The target was endonuclease III from Methanomicrobiales.

Target sequence: MDKGVYCLIFQNRARTIRIGQLGTREFAAGWHLYVGSARGSGGLARAERHIRLFFKRDRPPRWHVDYLLLDPGFSLRAIAASPTTRDLECDLARALGGASVPGFGCSDCSCPSHLFFRPEEPAAAVMAGFLAVGLHARITTIKNEHDNVRI

Starting minibinder sequence: MLKEFLKEFIKFAKMLEEIAKSKGKKAKKAVAKLKAIPPEKLYAFFDLQNILEKYEIKVEDLQ

Every structure and effect reported here was predicted by computation, and none was measured.

The first candidate, I19M, changed a residue in binder helix 1 that rested against target Leu131. Its predicted interface was worse than that of the current lead, the starting design. Met19 reached both Met127 and Leu131 of the target, but the surrounding packing rearranged, with binder Leu16 trading Leu131 for Met127. The longer, more flexible side chain may have disturbed its neighbours' fit.

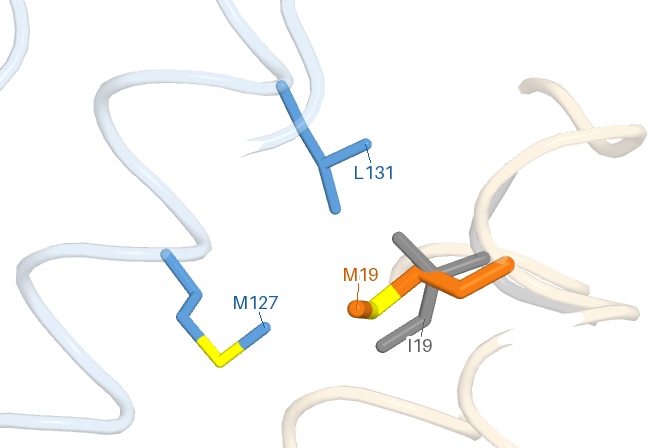
I19M beside target Met127 and Leu131, with the old binder laid onto the new pose, the old side chain gray, the new one orange and target residues blue. Only one of the repeated predictions is pictured each time, with dashes for its possible hydrogen bonds; the text goes by what most predictions agree on, which may be fewer bonds.

F46V altered Phe46 in binder helix 3, whose ring lay against target Ala123, Met127 and Ile139. Put simply, the change was predicted to make the binder stick far less tightly. No reliable bound arrangement emerged. Valine is hydrophobic, but was probably too short to span this nonpolar patch.

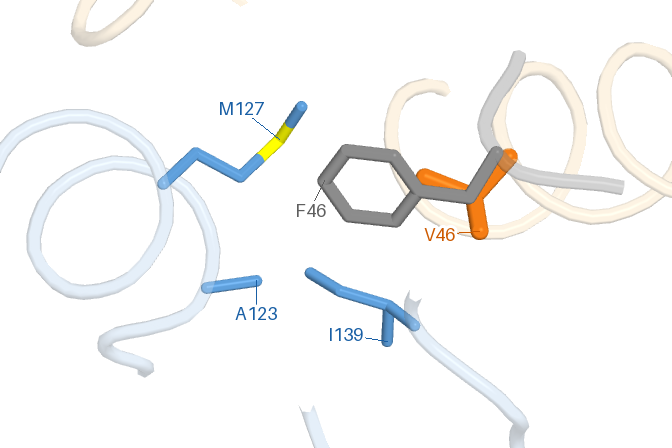
F46V with target Ala123, Met127 and Ile139.

Y43I replaced Tyr43, one turn earlier in the same helix, which touched target Ala78, Glu121 and Ala123 and formed a hydrogen bond to Glu121. With Y43I, the modelled binder held the target much less firmly, and its position became uncertain. Isoleucine has neither the broad ring nor the hydroxyl, and either loss could have mattered.

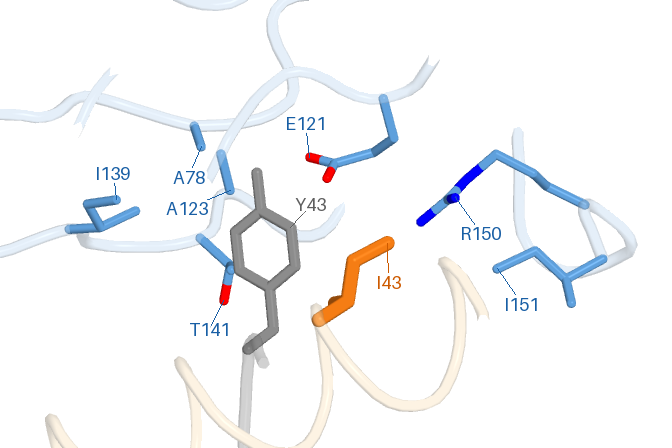
Y43I among target residues including Ala78, Glu121, Ala123, Ile139 and Thr141.

Y43V put a smaller branched residue in place of the same tyrosine, opposite target Ala78, Glu121 and Ala123. The computed interface was far worse than that of the current lead. The binder could not be placed with confidence, which suggested that aliphatic side chains of this shape could not replace tyrosine's reach and hydrogen bonding.

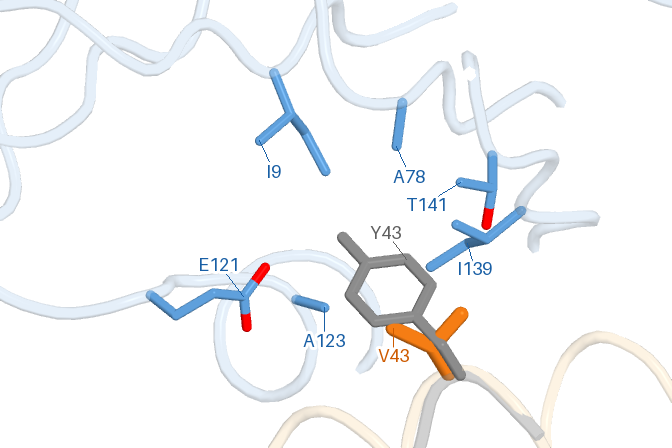
Y43V laid onto the earlier design's pose, near target residues including Ala78, Glu121 and Ala123.

N50D introduced a negative charge at Asn50 in binder helix 3, which lay against target Arg138 and hydrogen-bonded to the backbone of Ile139. The binder was predicted to stick much less tightly. Asp50 formed a salt bridge with Arg138, but the backbone bond disappeared and the binder shifted on the target. Unlike asparagine, aspartate has no side-chain hydrogen bond donor, and the new charge pair apparently did not compensate.

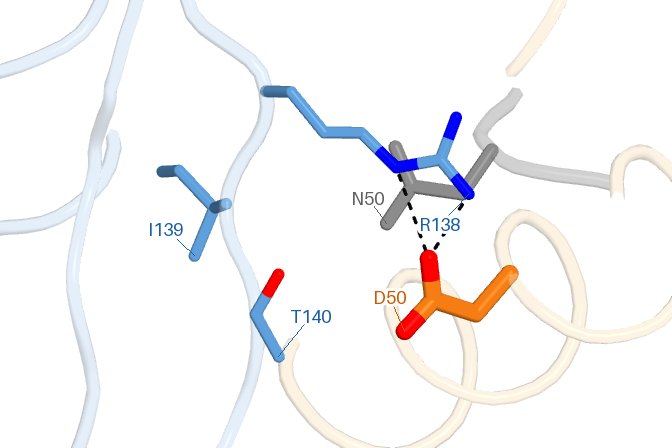
N50D with target Arg138, Ile139 and Thr140.

Q49N shortened the neighbouring binder residue, Gln49, which made a hydrogen bond to His136 in a target loop. With this change, the binder was expected to hold the target far less firmly. No dependable complex was obtained. The amide was preserved, so the loss of one methylene may have made the histidine harder to reach.

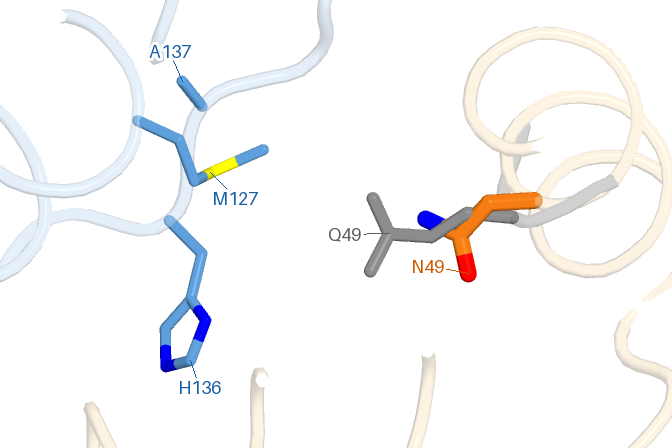
Q49N with target Met127, His136 and Ala137.

N50E placed a longer, acidic side chain where binder Asn50 met target Arg138 and the Ile139 backbone. The predicted interface fell far below that of the current lead, and the binding arrangement was left unresolved. Glutamate, like aspartate, lacks the amide donor that probably suited this exposed stretch of target strand.

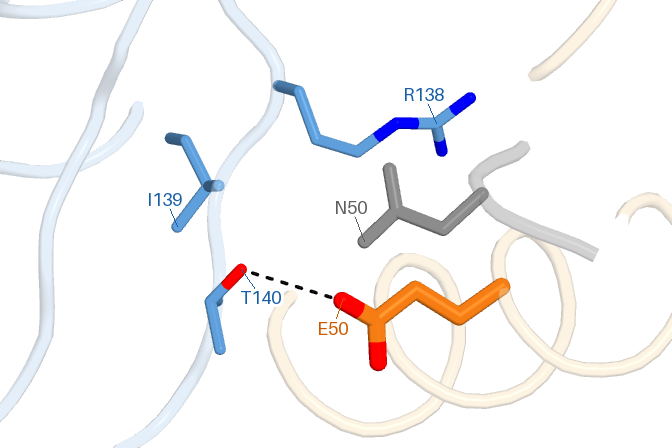
N50E beside target Arg138, Ile139 and Thr140.

L34M changed Leu34 in binder helix 2, which sat against Ala124 and Met127 on the target helix. In the prediction, this made the binder stick less tightly. Met34 kept both partners, but the binder moved, and its Leu16 and Ile19 came away from target Leu131 as other contacts formed. Leucine's branched shape may have seated the helices better than methionine's flexible chain.

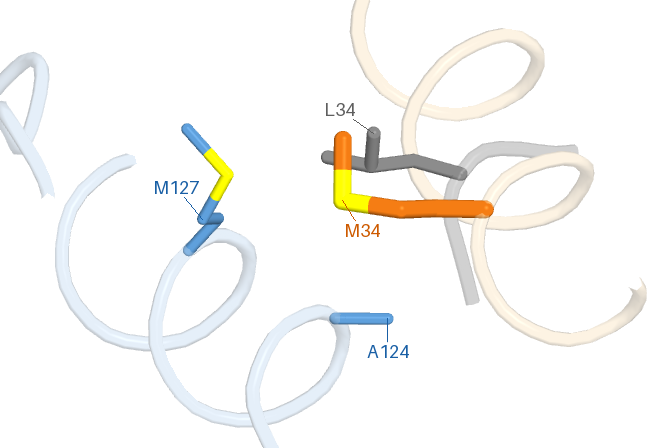
L34M with target Ala124 and Met127, the old binder laid onto the new pose.

Q49E exchanged the amide of binder Gln49, the hydrogen bond partner of target His136, for a carboxylate. With Q49E, the modelled binder held the target far more firmly, and this candidate became the current lead. Glu49 retained the bond, and binder Leu16 gained contact with target Met127. A charged acceptor with the same reach as glutamine plausibly made a better partner for the histidine.

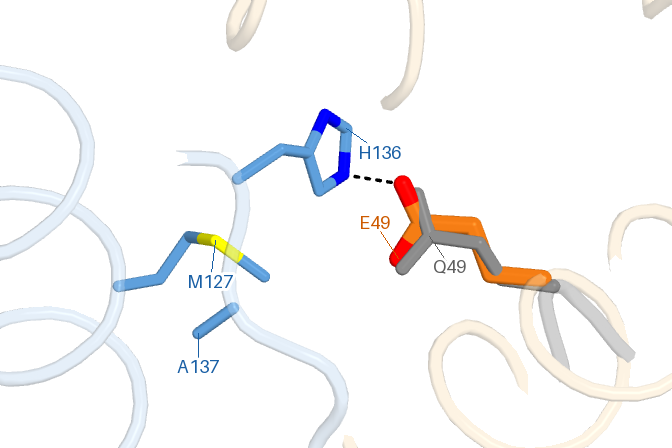
Q49E with target Met127, His136 and Ala137.

I19N, made on the lead now carrying Glu49, put a polar residue where binder Ile19 touched target Leu131. The computed interface was far poorer than that of the current lead. No trustworthy placement of the binder was found. An amide pressed against leucine would give up water without gaining a hydrogen bond partner, a likely source of the penalty.

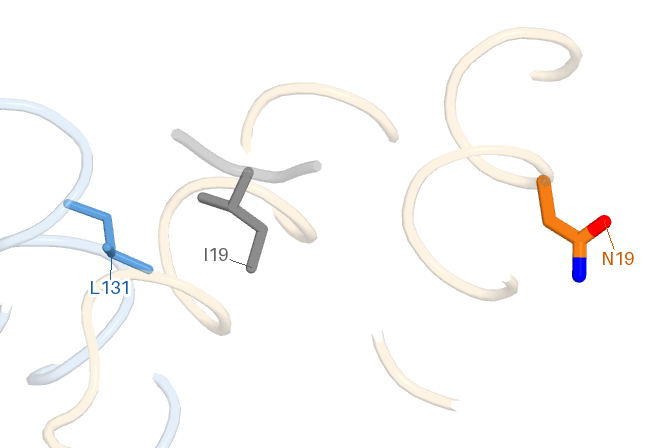
I19N laid onto the earlier design's pose, next to target Leu131.

N50H substituted an imidazole ring for the binder amide that bonded to the backbone of target Ile139. The change was predicted to make the binder stick far less tightly, and left its bound position in doubt. Histidine can donate a hydrogen bond, so a donor alone seemed insufficient. Taken with aspartate and glutamate, the result suggested that asparagine's size and geometry mattered too.

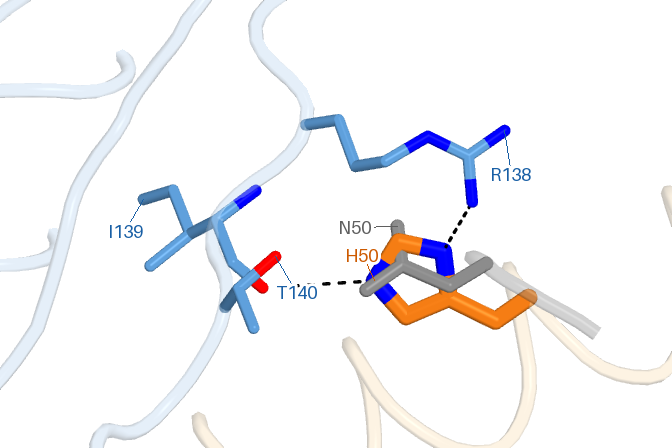
N50H near target Arg138, Ile139 and Thr140.

D47E lengthened Asp47, a residue in binder helix 3 that had no consistent contact with the target. With D47E, the binder was expected to hold the target more firmly, and the change was carried forward alongside Q49E. Glu47 only grazed target Thr141 and Lys143. The added methylene may have brought the negative charge closer to the lysine, although such marginal contacts did not fully explain the gain.

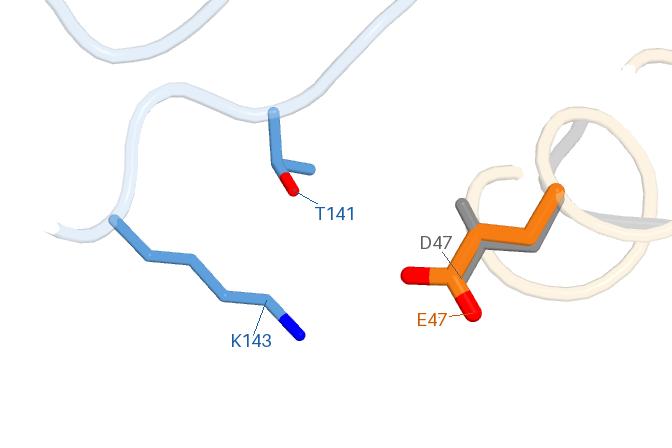
D47E with target Thr141 and Lys143.

L16W enlarged Leu16 in binder helix 1, which in the current lead nestled against target Met127, Leu131 and His136. The predicted interface was far worse than the lead's. Trp16 kept all these partners and added a hydrogen bond to His136, but binder Lys35 lost its hold on target Ala124 and Ala125. The bulky indole may have gained its local bond at the expense of the seating of helix 2.

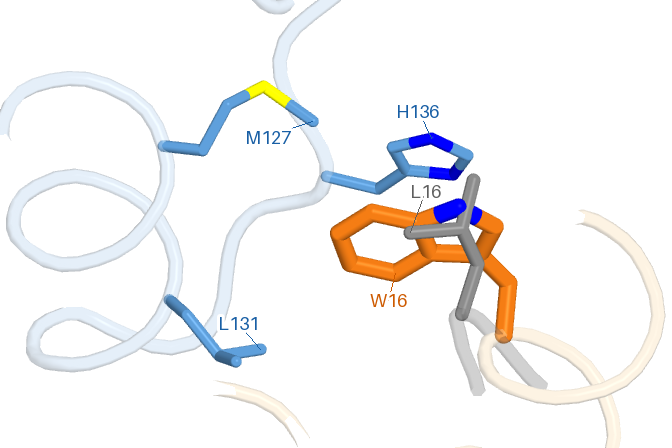
L16W with target Met127, Leu131 and His136, the old binder laid onto the new pose.

E49N replaced the binder glutamate bonded to target His136 with a shorter, neutral residue. Put simply, the modelled binder stuck less tightly. Asn49 still bonded to His136, but binder Leu16 parted from target Met127, and binder Tyr43 from target Thr141. Asparagine could therefore reach the histidine in a design carrying Glu47, but glutamate's length and charge probably allowed a better bond with less disturbance nearby.

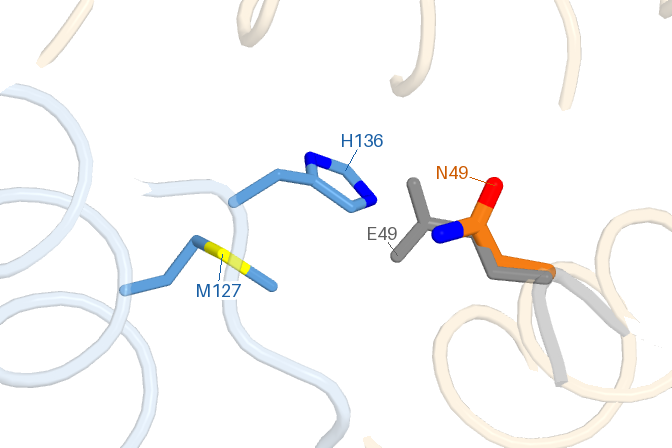
E49N with target Met127 and His136.

I19V trimmed one carbon from binder Ile19, which leaned on target Leu131. With this change, the binder was predicted to hold the target about as firmly as before, and the lead kept isoleucine. Val19 touched both Ala128 and Leu131 of the target. Set beside methionine and asparagine, it suggested that a compact, branched, nonpolar side chain suited this site, with some freedom in size.

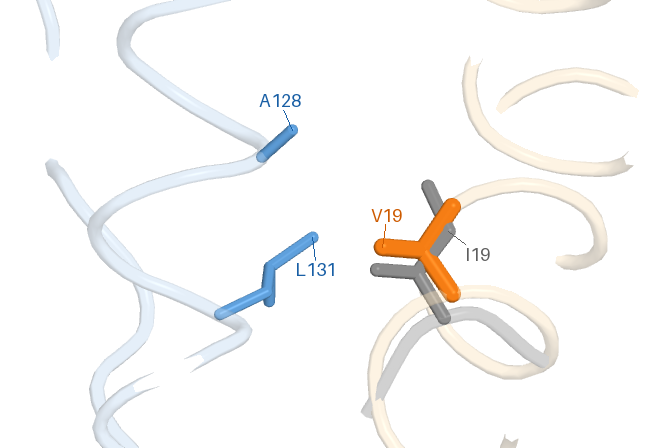
I19V with target Ala128 and Leu131.

F46Q put an amide in place of the binder ring that covered target Ala123, Met127 and Ile139. The computed interface was much worse than that of the current lead. Gln46 kept Met127 and Ile139 but lost Ala123, and it bonded to the Ile139 backbone while binder Asn50 ceased to do so. Binder Leu34 also lost target Met127. The candidate thus appeared to give up nonpolar packing merely to exchange one hydrogen bond for another.

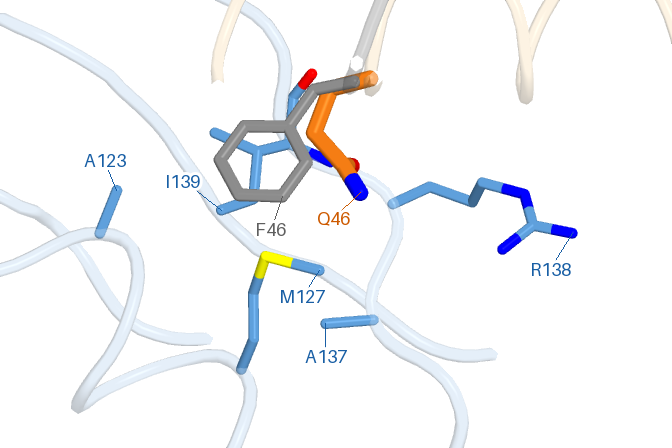
F46Q with target Ala123, Met127, Ala137, Arg138 and Ile139.

V31F introduced a ring at Val31 in binder helix 2, which touched target Ala128. The binder was expected to stick about as tightly as before, and the change was not kept. Phe31 spread across target Ala124, Ala125 and Ala128, and some contacts formed elsewhere, but binder Lys35 lost the first two alanines and binder Leu34 lost target Met127. The gains and losses seemed to cancel.

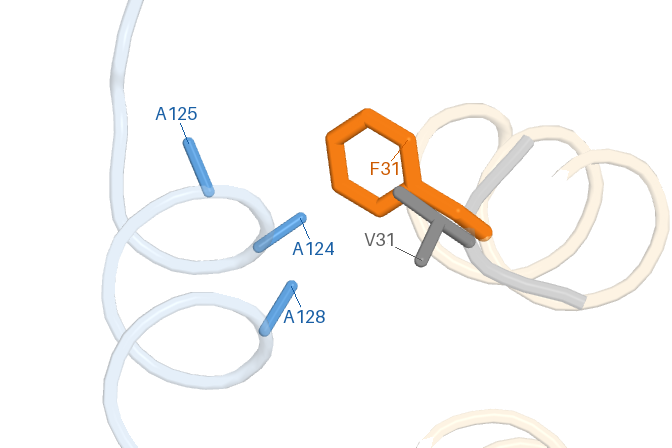
V31F with target Ala124, Ala125 and Ala128.

F46L set an aliphatic side chain where binder Phe46 met target Ala123, Met127 and Ile139. With F46L, the modelled binder held the target far less firmly. Leu46 reached Met127 and Ile139 but not Ala123, and binder Leu34 lost contact with Met127. Since valine and glutamine had also fared badly, the site appeared to need the full breadth of the ring as well as its hydrophobicity.

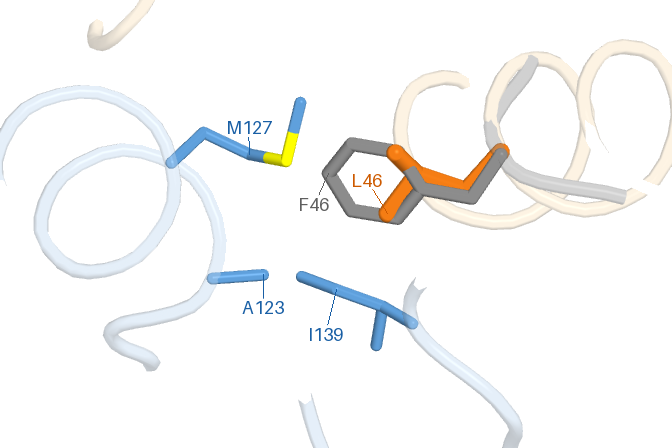
F46L beside target Ala123, Met127 and Ile139.

The best design overall carried Q49E and D47E. Its interface was predicted with confidence and ranked far above that of the starting design.

Final binder sequence: MLKEFLKEFIKFAKMLEEIAKSKGKKAKKAVAKLKAIPPEKLYAFFELENILEKYEIKVEDLQ

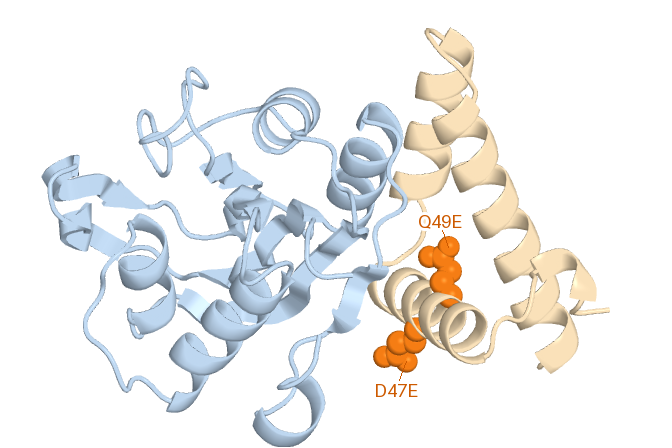
The whole final complex, with the target pale blue, the binder pale orange and the changed side chains, Glu47 and Glu49, as orange spheres.

For this target, the predictions favored a binder anchored by helix 3, with aromatic packing next to closely matched polar groups. Position 46 called for phenylalanine, spanning target Ala123, Met127 and Ile139, and position 43 for tyrosine, lying against target Ala78 and Ala123 and bonding to Glu121. Asparagine was preferred at position 50, where it bonded to the backbone of target Ile139. Glutamate did best at position 49, facing target His136, and improved on aspartate at position 47, near target Lys143.

On binder helices 1 and 2, the predictions favored moderately sized, branched, nonpolar residues against the target helix that bears Met127 and Leu131: leucine at positions 16 and 34, and isoleucine or valine at 19. Position 31 accepted valine or phenylalanine. The changes to avoid were smaller, nonaromatic residues at 43 or 46, an acid or histidine at 50, asparagine at 19 or 49, methionine at 19 or 34, and tryptophan at 16. A new salt bridge or hydrogen bond brought no predicted benefit where it came with the loss of established packing or of the backbone bond made by Asn50.